Mutating an antibody Fv against a bacterial LSM domain-containing protein

The antibody covered a patch of the target, a bacterial LSM domain-containing protein, made up of strands, a short helical stretch and adjoining loops. This surface combined hydrophobic side chains, including a tryptophan and several valines, with arginines and acidic residues.

Target sequence: MQDSKSTYKKEYRNITIRTTDGSTLQGKVNIGIKERVSDIFTKTENPFIVLLDAEHRDGSGKVLFVNKRNIVWVEPGDQ

Starting design: VH: EVQLVESGGGLIQPGGSLRLSCAASGLDVQESIMHWVRQAPGKGLEWVSVLDIMLKTYYADSVKGRFTISRNNSKNTLYLQMNSLRAEDTAIYYCARQRLFQFASWGQGTLVTVSS VL: DIQMTQSPSSVSASVGDRVTITCRASQGINNELAWYQQKPGKAPQLLIYAASNLQSGVPPRFSGSGSGTDFTLTITSLQPEDFASYYCQQLHYYGGDTFGGGTKVEIK

Predicted complex (target, then binder):
Amino acid sequence: MQDSKSTYKKEYRNITIRTTDGSTLQGKVNIGIKERVSDIFTKTENPFIVLLDAEHRDGSGKVLFVNKRNIVWVEPGDQ
Amino acid sequence: EVQLVESGGGLIQPGGSLRLSCAASGLDVQESIMHWVRQAPGKGLEWVSVLDIMLKTYYADSVKGRFTISRNNSKNTLYLQMNSLRAEDTAIYYCARQRLFQFASWGQGTLVTVSS
Amino acid sequence: DIQMTQSPSSVSASVGDRVTITCRASQGINNELAWYQQKPGKAPQLLIYAASNLQSGVPPRFSGSGSGTDFTLTITSLQPEDFASYYCQQLHYYGGDTFGGGTKVEIK
Repeated sequence: MQDSKSTYKKEYRNITIRTTDGSTLQGKVNIGIKERVSDIFTKTENPFIVLLDAEHRDGSGKVLFVNKRNIVWVEPGDQ
Repeated sequence: EVQLVESGGGLIQPGGSLRLSCAASGLDVQESIMHWVRQAPGKGLEWVSVLDIMLKTYYADSVKGRFTISRNNSKNTLYLQMNSLRAEDTAIYYCARQRLFQFASWGQGTLVTVSS
Repeated sequence: DIQMTQSPSSVSASVGDRVTITCRASQGINNELAWYQQKPGKAPQLLIYAASNLQSGVPPRFSGSGSGTDFTLTITSLQPEDFASYYCQQLHYYGGDTFGGGTKVEIK
């Protein structure tokens, strides 16, 4: 097990998420040292994603924990 | 600039199989919600299938069980495996990239003709 | 499953005419509707997204309106390059119709 500065890298990517209840959520996800948003969904076993700066009808700047099974699709934003 | 180029179409007998390819440039297929849409000669557009970045897939009822959408990330290419082909599968097949709720980029299509 | 009903199926019109095409969804889809233009032998091209927003490069004579179940595409002064087929499209639901049946706009 190696601990280095690269394991603490924070890299935020904008994403849009469609959920099974018909909601559309926009926010940021930390991909860390990964290169792709899709890696969060295909290379981790955590059932939740953490959506930062989430925009919801009650405001913005919230942190949401979104269960992957409730996601219909994910669209990474342009850099 | 986004470009999508379909290939693999051709003439095939009923019951046969074909694999269509959609080579992408200017976008990362692994990070994109990708679709197949077809259009029979002289007819309207018909949605066929989608593959999202979570590897979830959905299919139109008319092709379910016979067609499989997939991708090869290292080749940046989307595929449609079409089995048990029927005359009604005759169409131009387009690949398309979804942005939000619409198809923002389209290929020019590849023709599949299924006839005896 | 959602049904998408587009009308008319065809219209004959002259340059300068106003053309109205309608699209009805059998279930509410909010503003999640797009319109496409397709010329013979070409892939469809996006005209309108989110019911009423013009895609970049689309002339202002095109406009879209509606929400919920009833949507309209309007061409306010038909030009020679507008003779084409037009399709509405939804992606609110995967089950059922993604596209309307299309409208062929022909020169009179």

All structures and binding outcomes described here came from computation, and none was measured. Antibody residues are labelled heavy-chain or light-chain, and numbering runs sequentially along each chain.

Trial 1. The heavy-chain mutation Q98L replaced a CDR-H3 glutamine that only grazed target Trp73. Predicted affinity was higher than for the starting design, and the mutation was kept. The leucine made only marginal contact with target Glu75, but other contacts shifted. Heavy-chain Leu100 moved from target Thr16 onto Trp73, heavy-chain Arg99 traded its salt bridge to target Glu75 for packing, and heavy-chain Glu31 gained a salt bridge with target Arg13. The benefit may therefore have been indirect.

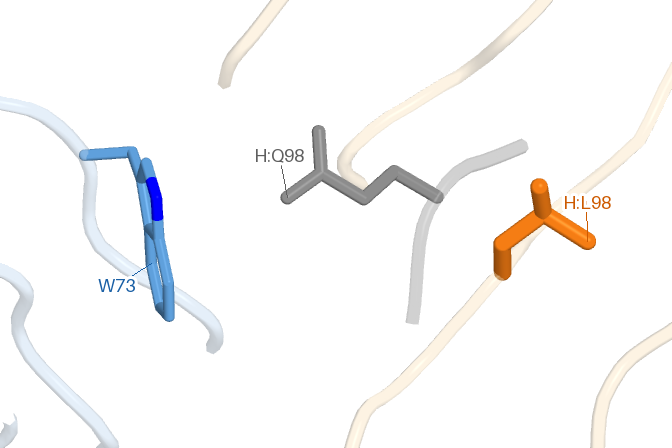
Heavy-chain Q98L beside target Trp73, with the old side chain in gray, the new one in orange and the target residue in blue. The close-ups each come from a single predicted structure, whose polar contacts are dashed; a bond that most other predictions lack is treated as absent in the text.

Trial 2. In CDR-L3, light-chain D97Y changed an aspartate that had no stable contact with the target. The result was expected to be a stronger binder and became the best design so far. The tyrosine brushed target Trp73 and light-chain Tyr94 gained packing against target Val72, although the Arg13 salt bridge and hydrogen bonds to target Arg18 and Thr24 were lost. An aromatic ring probably suited this hydrophobic neighborhood better than a carboxylate.

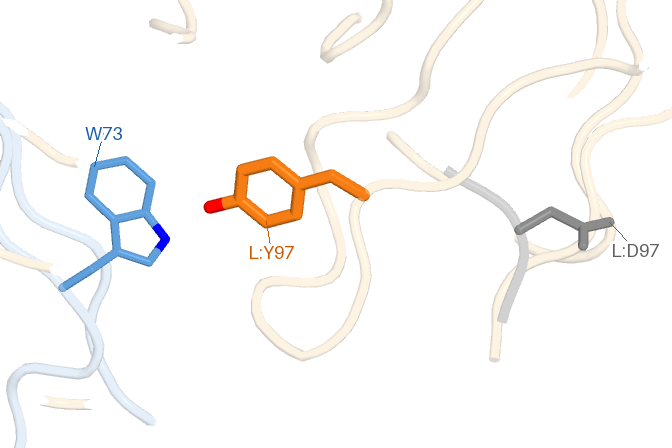
Light-chain D97Y near target Trp73, with the earlier antibody superimposed on the new pose.

Trial 3. Heavy-chain E31G removed a CDR-H1 glutamate that lay against target Arg36, Val37 and Pro76 and hydrogen-bonded to the Val37 and Ser38 backbone and the Ser38 side chain. Predicted affinity was far lower, and the mutation was dropped. The antibody could not be placed reliably, so there were no new contacts to read. Glycine presumably left nothing to hold the start of the target helix.

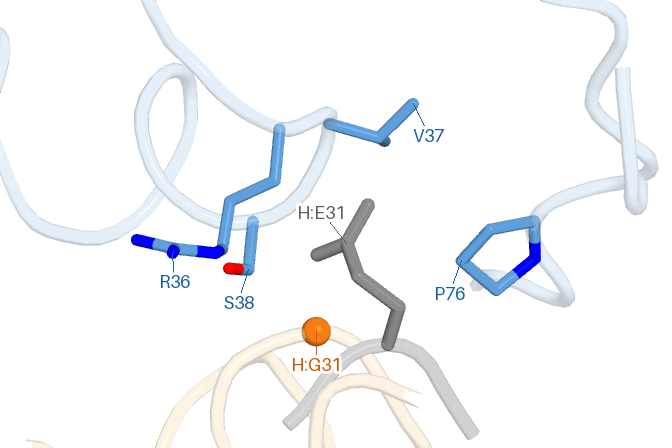
Heavy-chain E31G with target Arg36, Val37, Ser38 and Pro76.

Trial 4. Heavy-chain I53S altered a CDR-H2 isoleucine nestled against target Ser38, Val74 and Pro76. It was predicted to be strongly deleterious and was not kept. Serine hydrogen-bonded to the target Val74 backbone, while heavy-chain Glu31 lost its hydrogen bonds to target Ser38. The new polar contact apparently could not replace a well-fitted hydrophobic side chain.

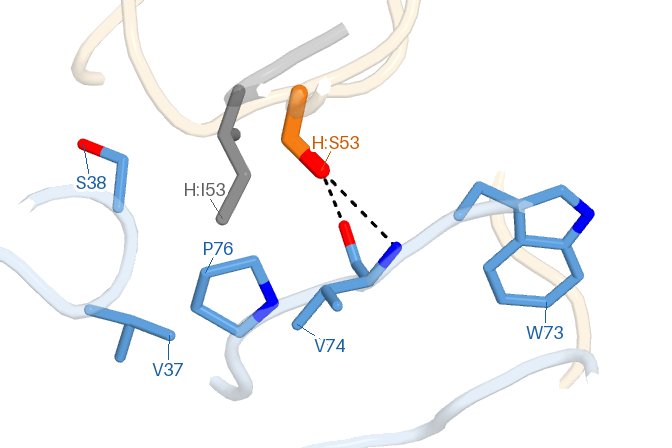
Heavy-chain I53S among target Val37, Ser38, Trp73, Val74 and Pro76.

Trial 5. The CDR-H3 arginine changed by heavy-chain R99L had rested on target Glu75 and formed a salt bridge with Asp78. This variant was expected to be a much weaker binder and was set aside. Leucine kept the packing but not the salt bridge, suggesting that this acidic part of the target favored a positive charge.

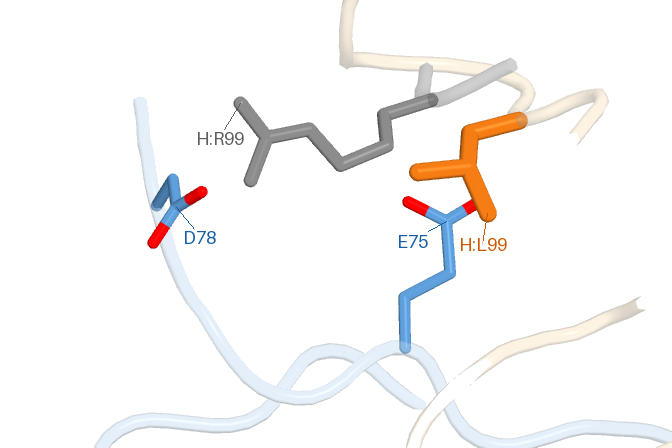
Heavy-chain R99L with target Glu75 and Asp78.

Trial 6. Heavy-chain I53M put methionine in place of the isoleucine that contacted target Ser38, Val74 and Pro76. Predicted affinity was much lower, so isoleucine stayed. Methionine touched the same residues and also reached target Val37, so the contacts did not explain the loss. A longer, more flexible side chain may have fitted less well than a compact, branched one.

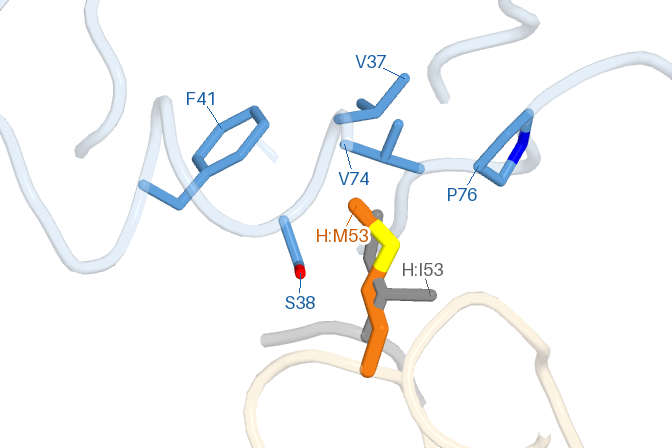
Heavy-chain I53M among target Val37, Ser38, Phe41, Val74 and Pro76.

Trial 7. Heavy-chain L100W enlarged a CDR-H3 leucine that leaned on target Trp73 and hydrogen-bonded through its own backbone to target Glu75. The mutation was predicted to be deleterious and was discarded. Tryptophan contacted target Thr16, Thr24 and Trp73, but the backbone hydrogen bond was gone. Accommodating the large ring may have displaced the loop.

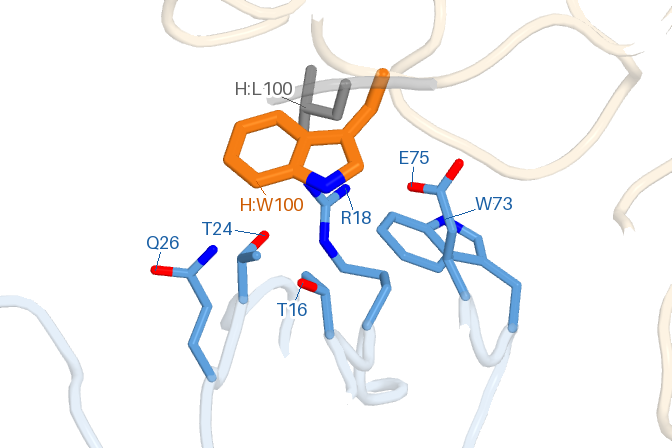
Heavy-chain L100W with target residues including Thr16, Thr24, Trp73 and Glu75.

Trial 8. Next along the loop, heavy-chain F101S replaced a phenylalanine in glancing contact with target Thr24, Gln26 and Glu75. Predicted affinity was lower, and phenylalanine was retained. Serine formed a hydrogen bond with target Glu75, which perhaps counted for less than the ring's role in covering the surface or supporting the loop.

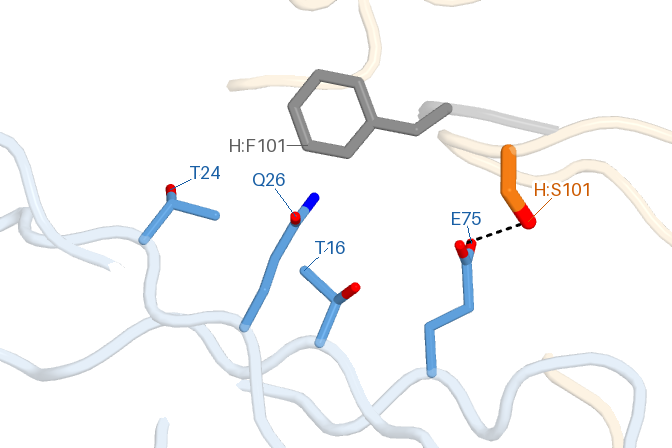
Heavy-chain F101S with target Thr16, Thr24, Gln26 and Glu75.

Trial 9. Light-chain Y94D exchanged a CDR-L3 tyrosine lying across target Val72 and Trp73 for aspartate. The variant was expected to be a weaker binder and was not carried forward. Aspartate made no lasting contact, and light-chain Tyr93 took over the packing on both residues. A short, charged side chain was probably a poor match for this hydrophobic patch, with its neighbor compensating only partly.

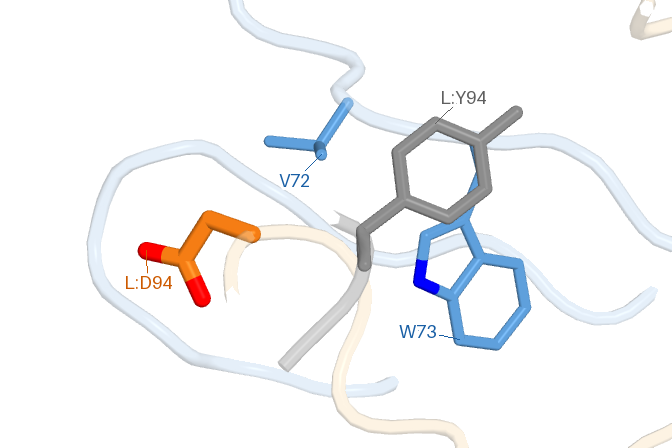
Light-chain Y94D with target Val72 and Trp73.

Trial 10. Light-chain E32R reversed the charge of a CDR-L1 glutamate that formed a salt bridge with target Arg18. Predicted affinity was far lower than for the best design so far, which remained unchanged. The new arginine hydrogen-bonded to target Thr24 but sat close to Arg18, so an attraction had likely become a repulsion.

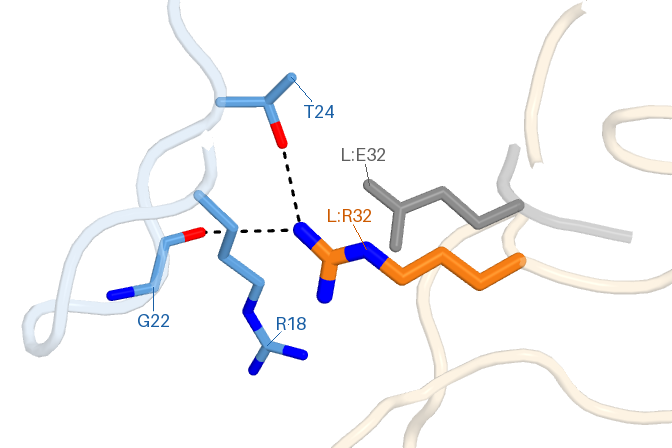
Light-chain E32R with target Arg18, Gly22 and Thr24.

Trial 11. Heavy-chain R99T substituted threonine for the arginine that lay against target Glu75 and paired with Asp78. It was predicted to be highly deleterious and was dropped. Threonine still contacted Glu75, and heavy-chain Phe103 moved against target Asp78. As with leucine, packing seemed unable to make up for the missing salt bridge.

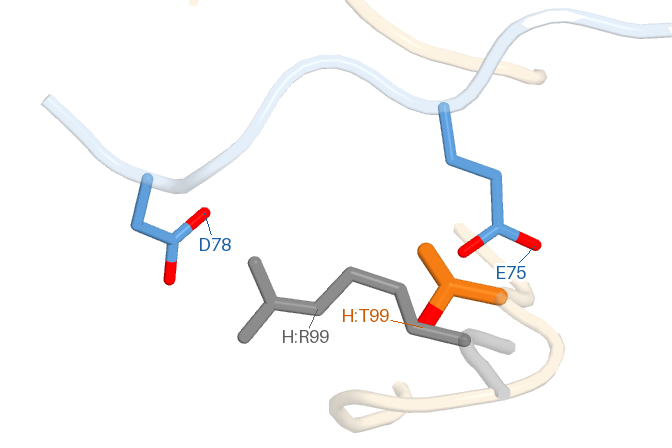
Heavy-chain R99T with target Glu75 and Asp78.

Trial 12. Light-chain G96S added a small side chain at a CDR-L3 position with no persistent target contact. The mutation was predicted to be beneficial and joined heavy-chain Q98L and light-chain D97Y in the best design so far. Serine did not engage the target either, leaving the gain unexplained by contacts. Replacing a flexible glycine might have steadied the loop.

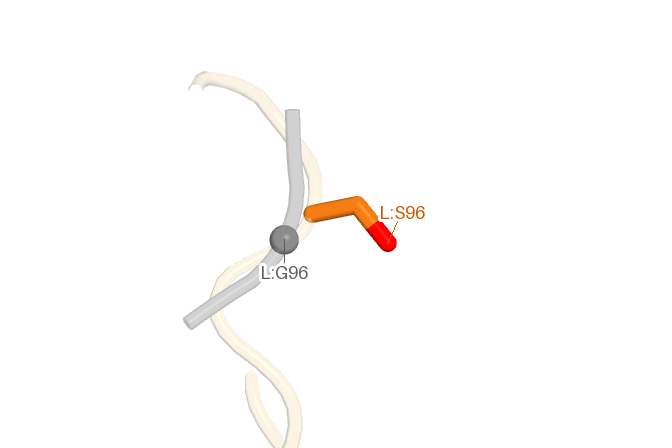
Light-chain G96S, with no target residue near enough to be drawn.

Trial 13. Heavy-chain A104P placed proline at a CDR-H3 alanine that did not consistently touch the target. Predicted affinity was about the same, and alanine stayed. Proline also remained off the interface, and the loop apparently tolerated its more restricted backbone.

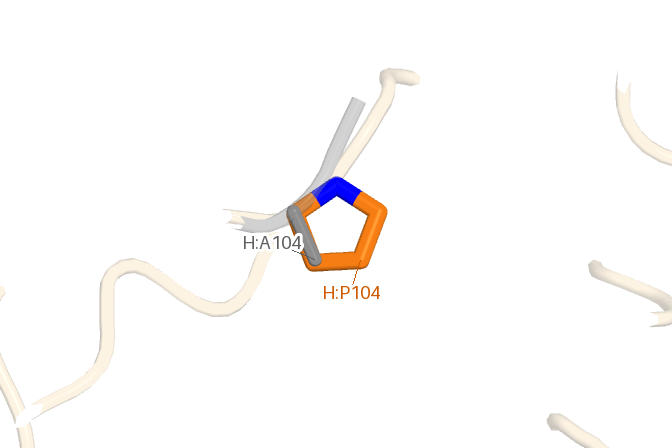
Heavy-chain A104P, with no target residue near enough to be drawn.

Trial 14. In CDR-L2, light-chain N53S shortened an asparagine with no regular partner on the target. The mutation was predicted to be roughly neutral and was not adopted. Serine found no partner either, so this exchange of small polar residues probably left the interface undisturbed.

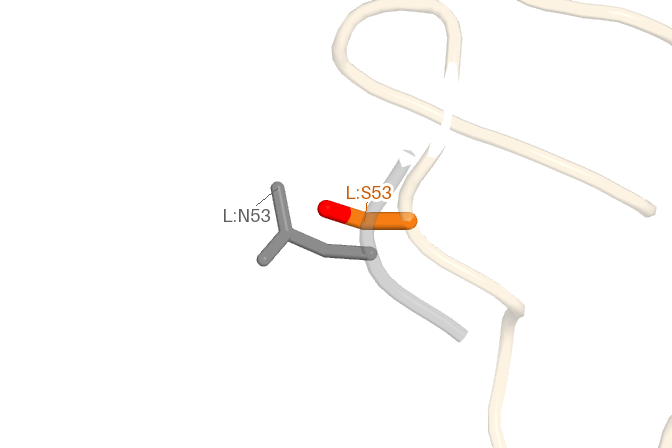
Light-chain N53S, with no target residue near enough to be drawn.

Trial 15. Heavy-chain E31H replaced the glutamate that contacted target Arg36, Val37 and Pro76 and hydrogen-bonded to Val37 and Ser38. The result was expected to be a much weaker binder and was discarded. Histidine preserved the packing but none of those hydrogen bonds. Together with the glycine result, this suggested that the carboxylate mattered, since it is well suited to accepting hydrogen bonds from backbone amides at the start of a helix.

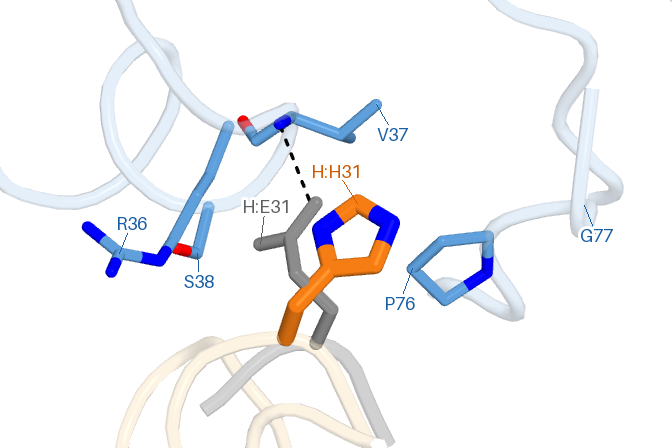
Heavy-chain E31H with target Arg36, Val37, Ser38, Pro76 and Gly77.

Trial 16. Heavy-chain K56E changed a CDR-H2 lysine that hydrogen-bonded to the backbone of target Ile71. Predicted affinity was sharply lower, so lysine was retained. Glutamate held no stable contact, and neighboring heavy-chain Leu55 lost its packing on target Thr42. A carboxylate cannot donate a hydrogen bond to a backbone carbonyl, which may have loosened this edge of the interface.

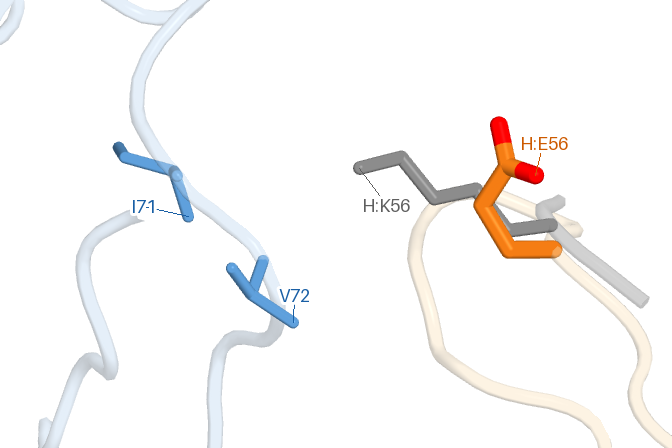
Heavy-chain K56E with target Ile71 and Val72.

Trial 17. Heavy-chain R99S put serine in place of the arginine that contacted target Glu75 and formed a salt bridge with Asp78. The mutation was predicted to be deleterious, though less so than leucine or threonine, and was not kept. Serine hydrogen-bonded to target Glu75, which may have partly offset the salt bridge lost in all three replacements.

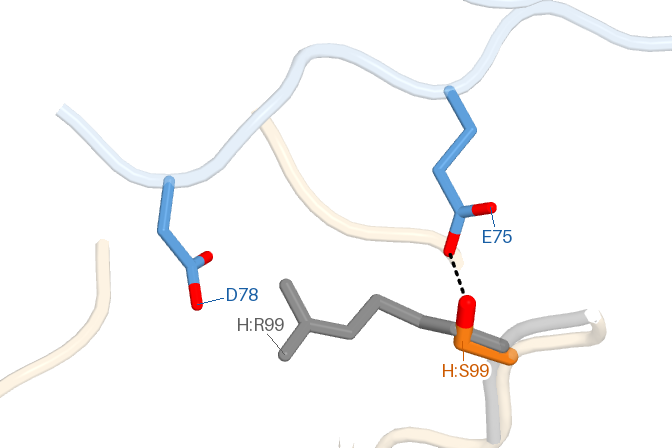
Heavy-chain R99S with target Glu75 and Asp78.

The best design overall came from trial 12 and carried heavy-chain Q98L with light-chain G96S and D97Y. Its predicted affinity was far higher than that of the starting design, and its interface was modelled with confidence.

Final design: VH: EVQLVESGGGLIQPGGSLRLSCAASGLDVQESIMHWVRQAPGKGLEWVSVLDIMLKTYYADSVKGRFTISRNNSKNTLYLQMNSLRAEDTAIYYCARLRLFQFASWGQGTLVTVSS VL: DIQMTQSPSSVSASVGDRVTITCRASQGINNELAWYQQKPGKAPQLLIYAASNLQSGVPPRFSGSGSGTDFTLTITSLQPEDFASYYCQQLHYYGSYTFGGGTKVEIK

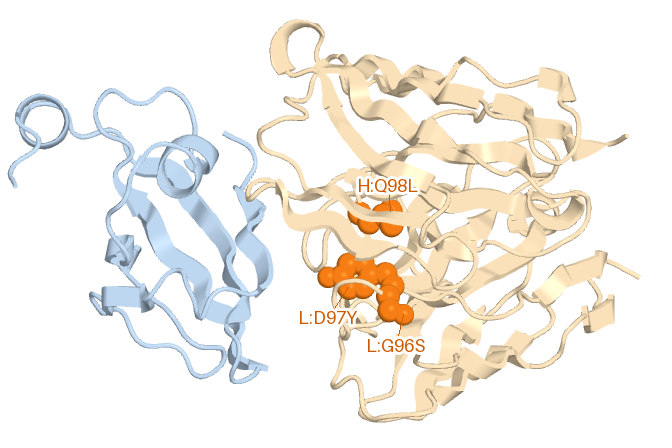
The whole final complex, with the target in pale blue, the antibody in pale orange and the side chains that differ from the start as orange spheres.

Against this target, the predictions favored hydrophobic packing supported by specific polar contacts. They called for glutamate at heavy-chain position 31 to hydrogen-bond with target Val37 and Ser38, and a donor such as heavy-chain Lys56 for the target Ile71 backbone. They also preferred complementary charges, with heavy-chain Arg99 facing target Asp78 and light-chain Glu32 facing target Arg18. In the final model, heavy-chain Asp28 and Arg97 formed further salt bridges with target Arg36 and Asp78, respectively, but neither was varied.

For packing, the predictions favored the branched heavy-chain Ile53 against target Val74 and Pro76, the aromatic light-chain Tyr94 over target Val72 and Trp73, and heavy-chain Leu100 and Phe101 in CDR-H3. Heavy-chain Met54, also untested, lay against target Phe41, Ile71, Trp73 and Val74.

The changes to avoid were reversing or removing the paired charges, giving up hydrogen bonds to the target backbone, and replacing fitted hydrophobic residues with small polar, longer or bulkier ones, even when new contacts appeared. Predicted affinity rose instead through mutations at CDR3 positions with little or no direct target contact: leucine at heavy-chain 98, and serine and tyrosine at light-chain 96 and 97.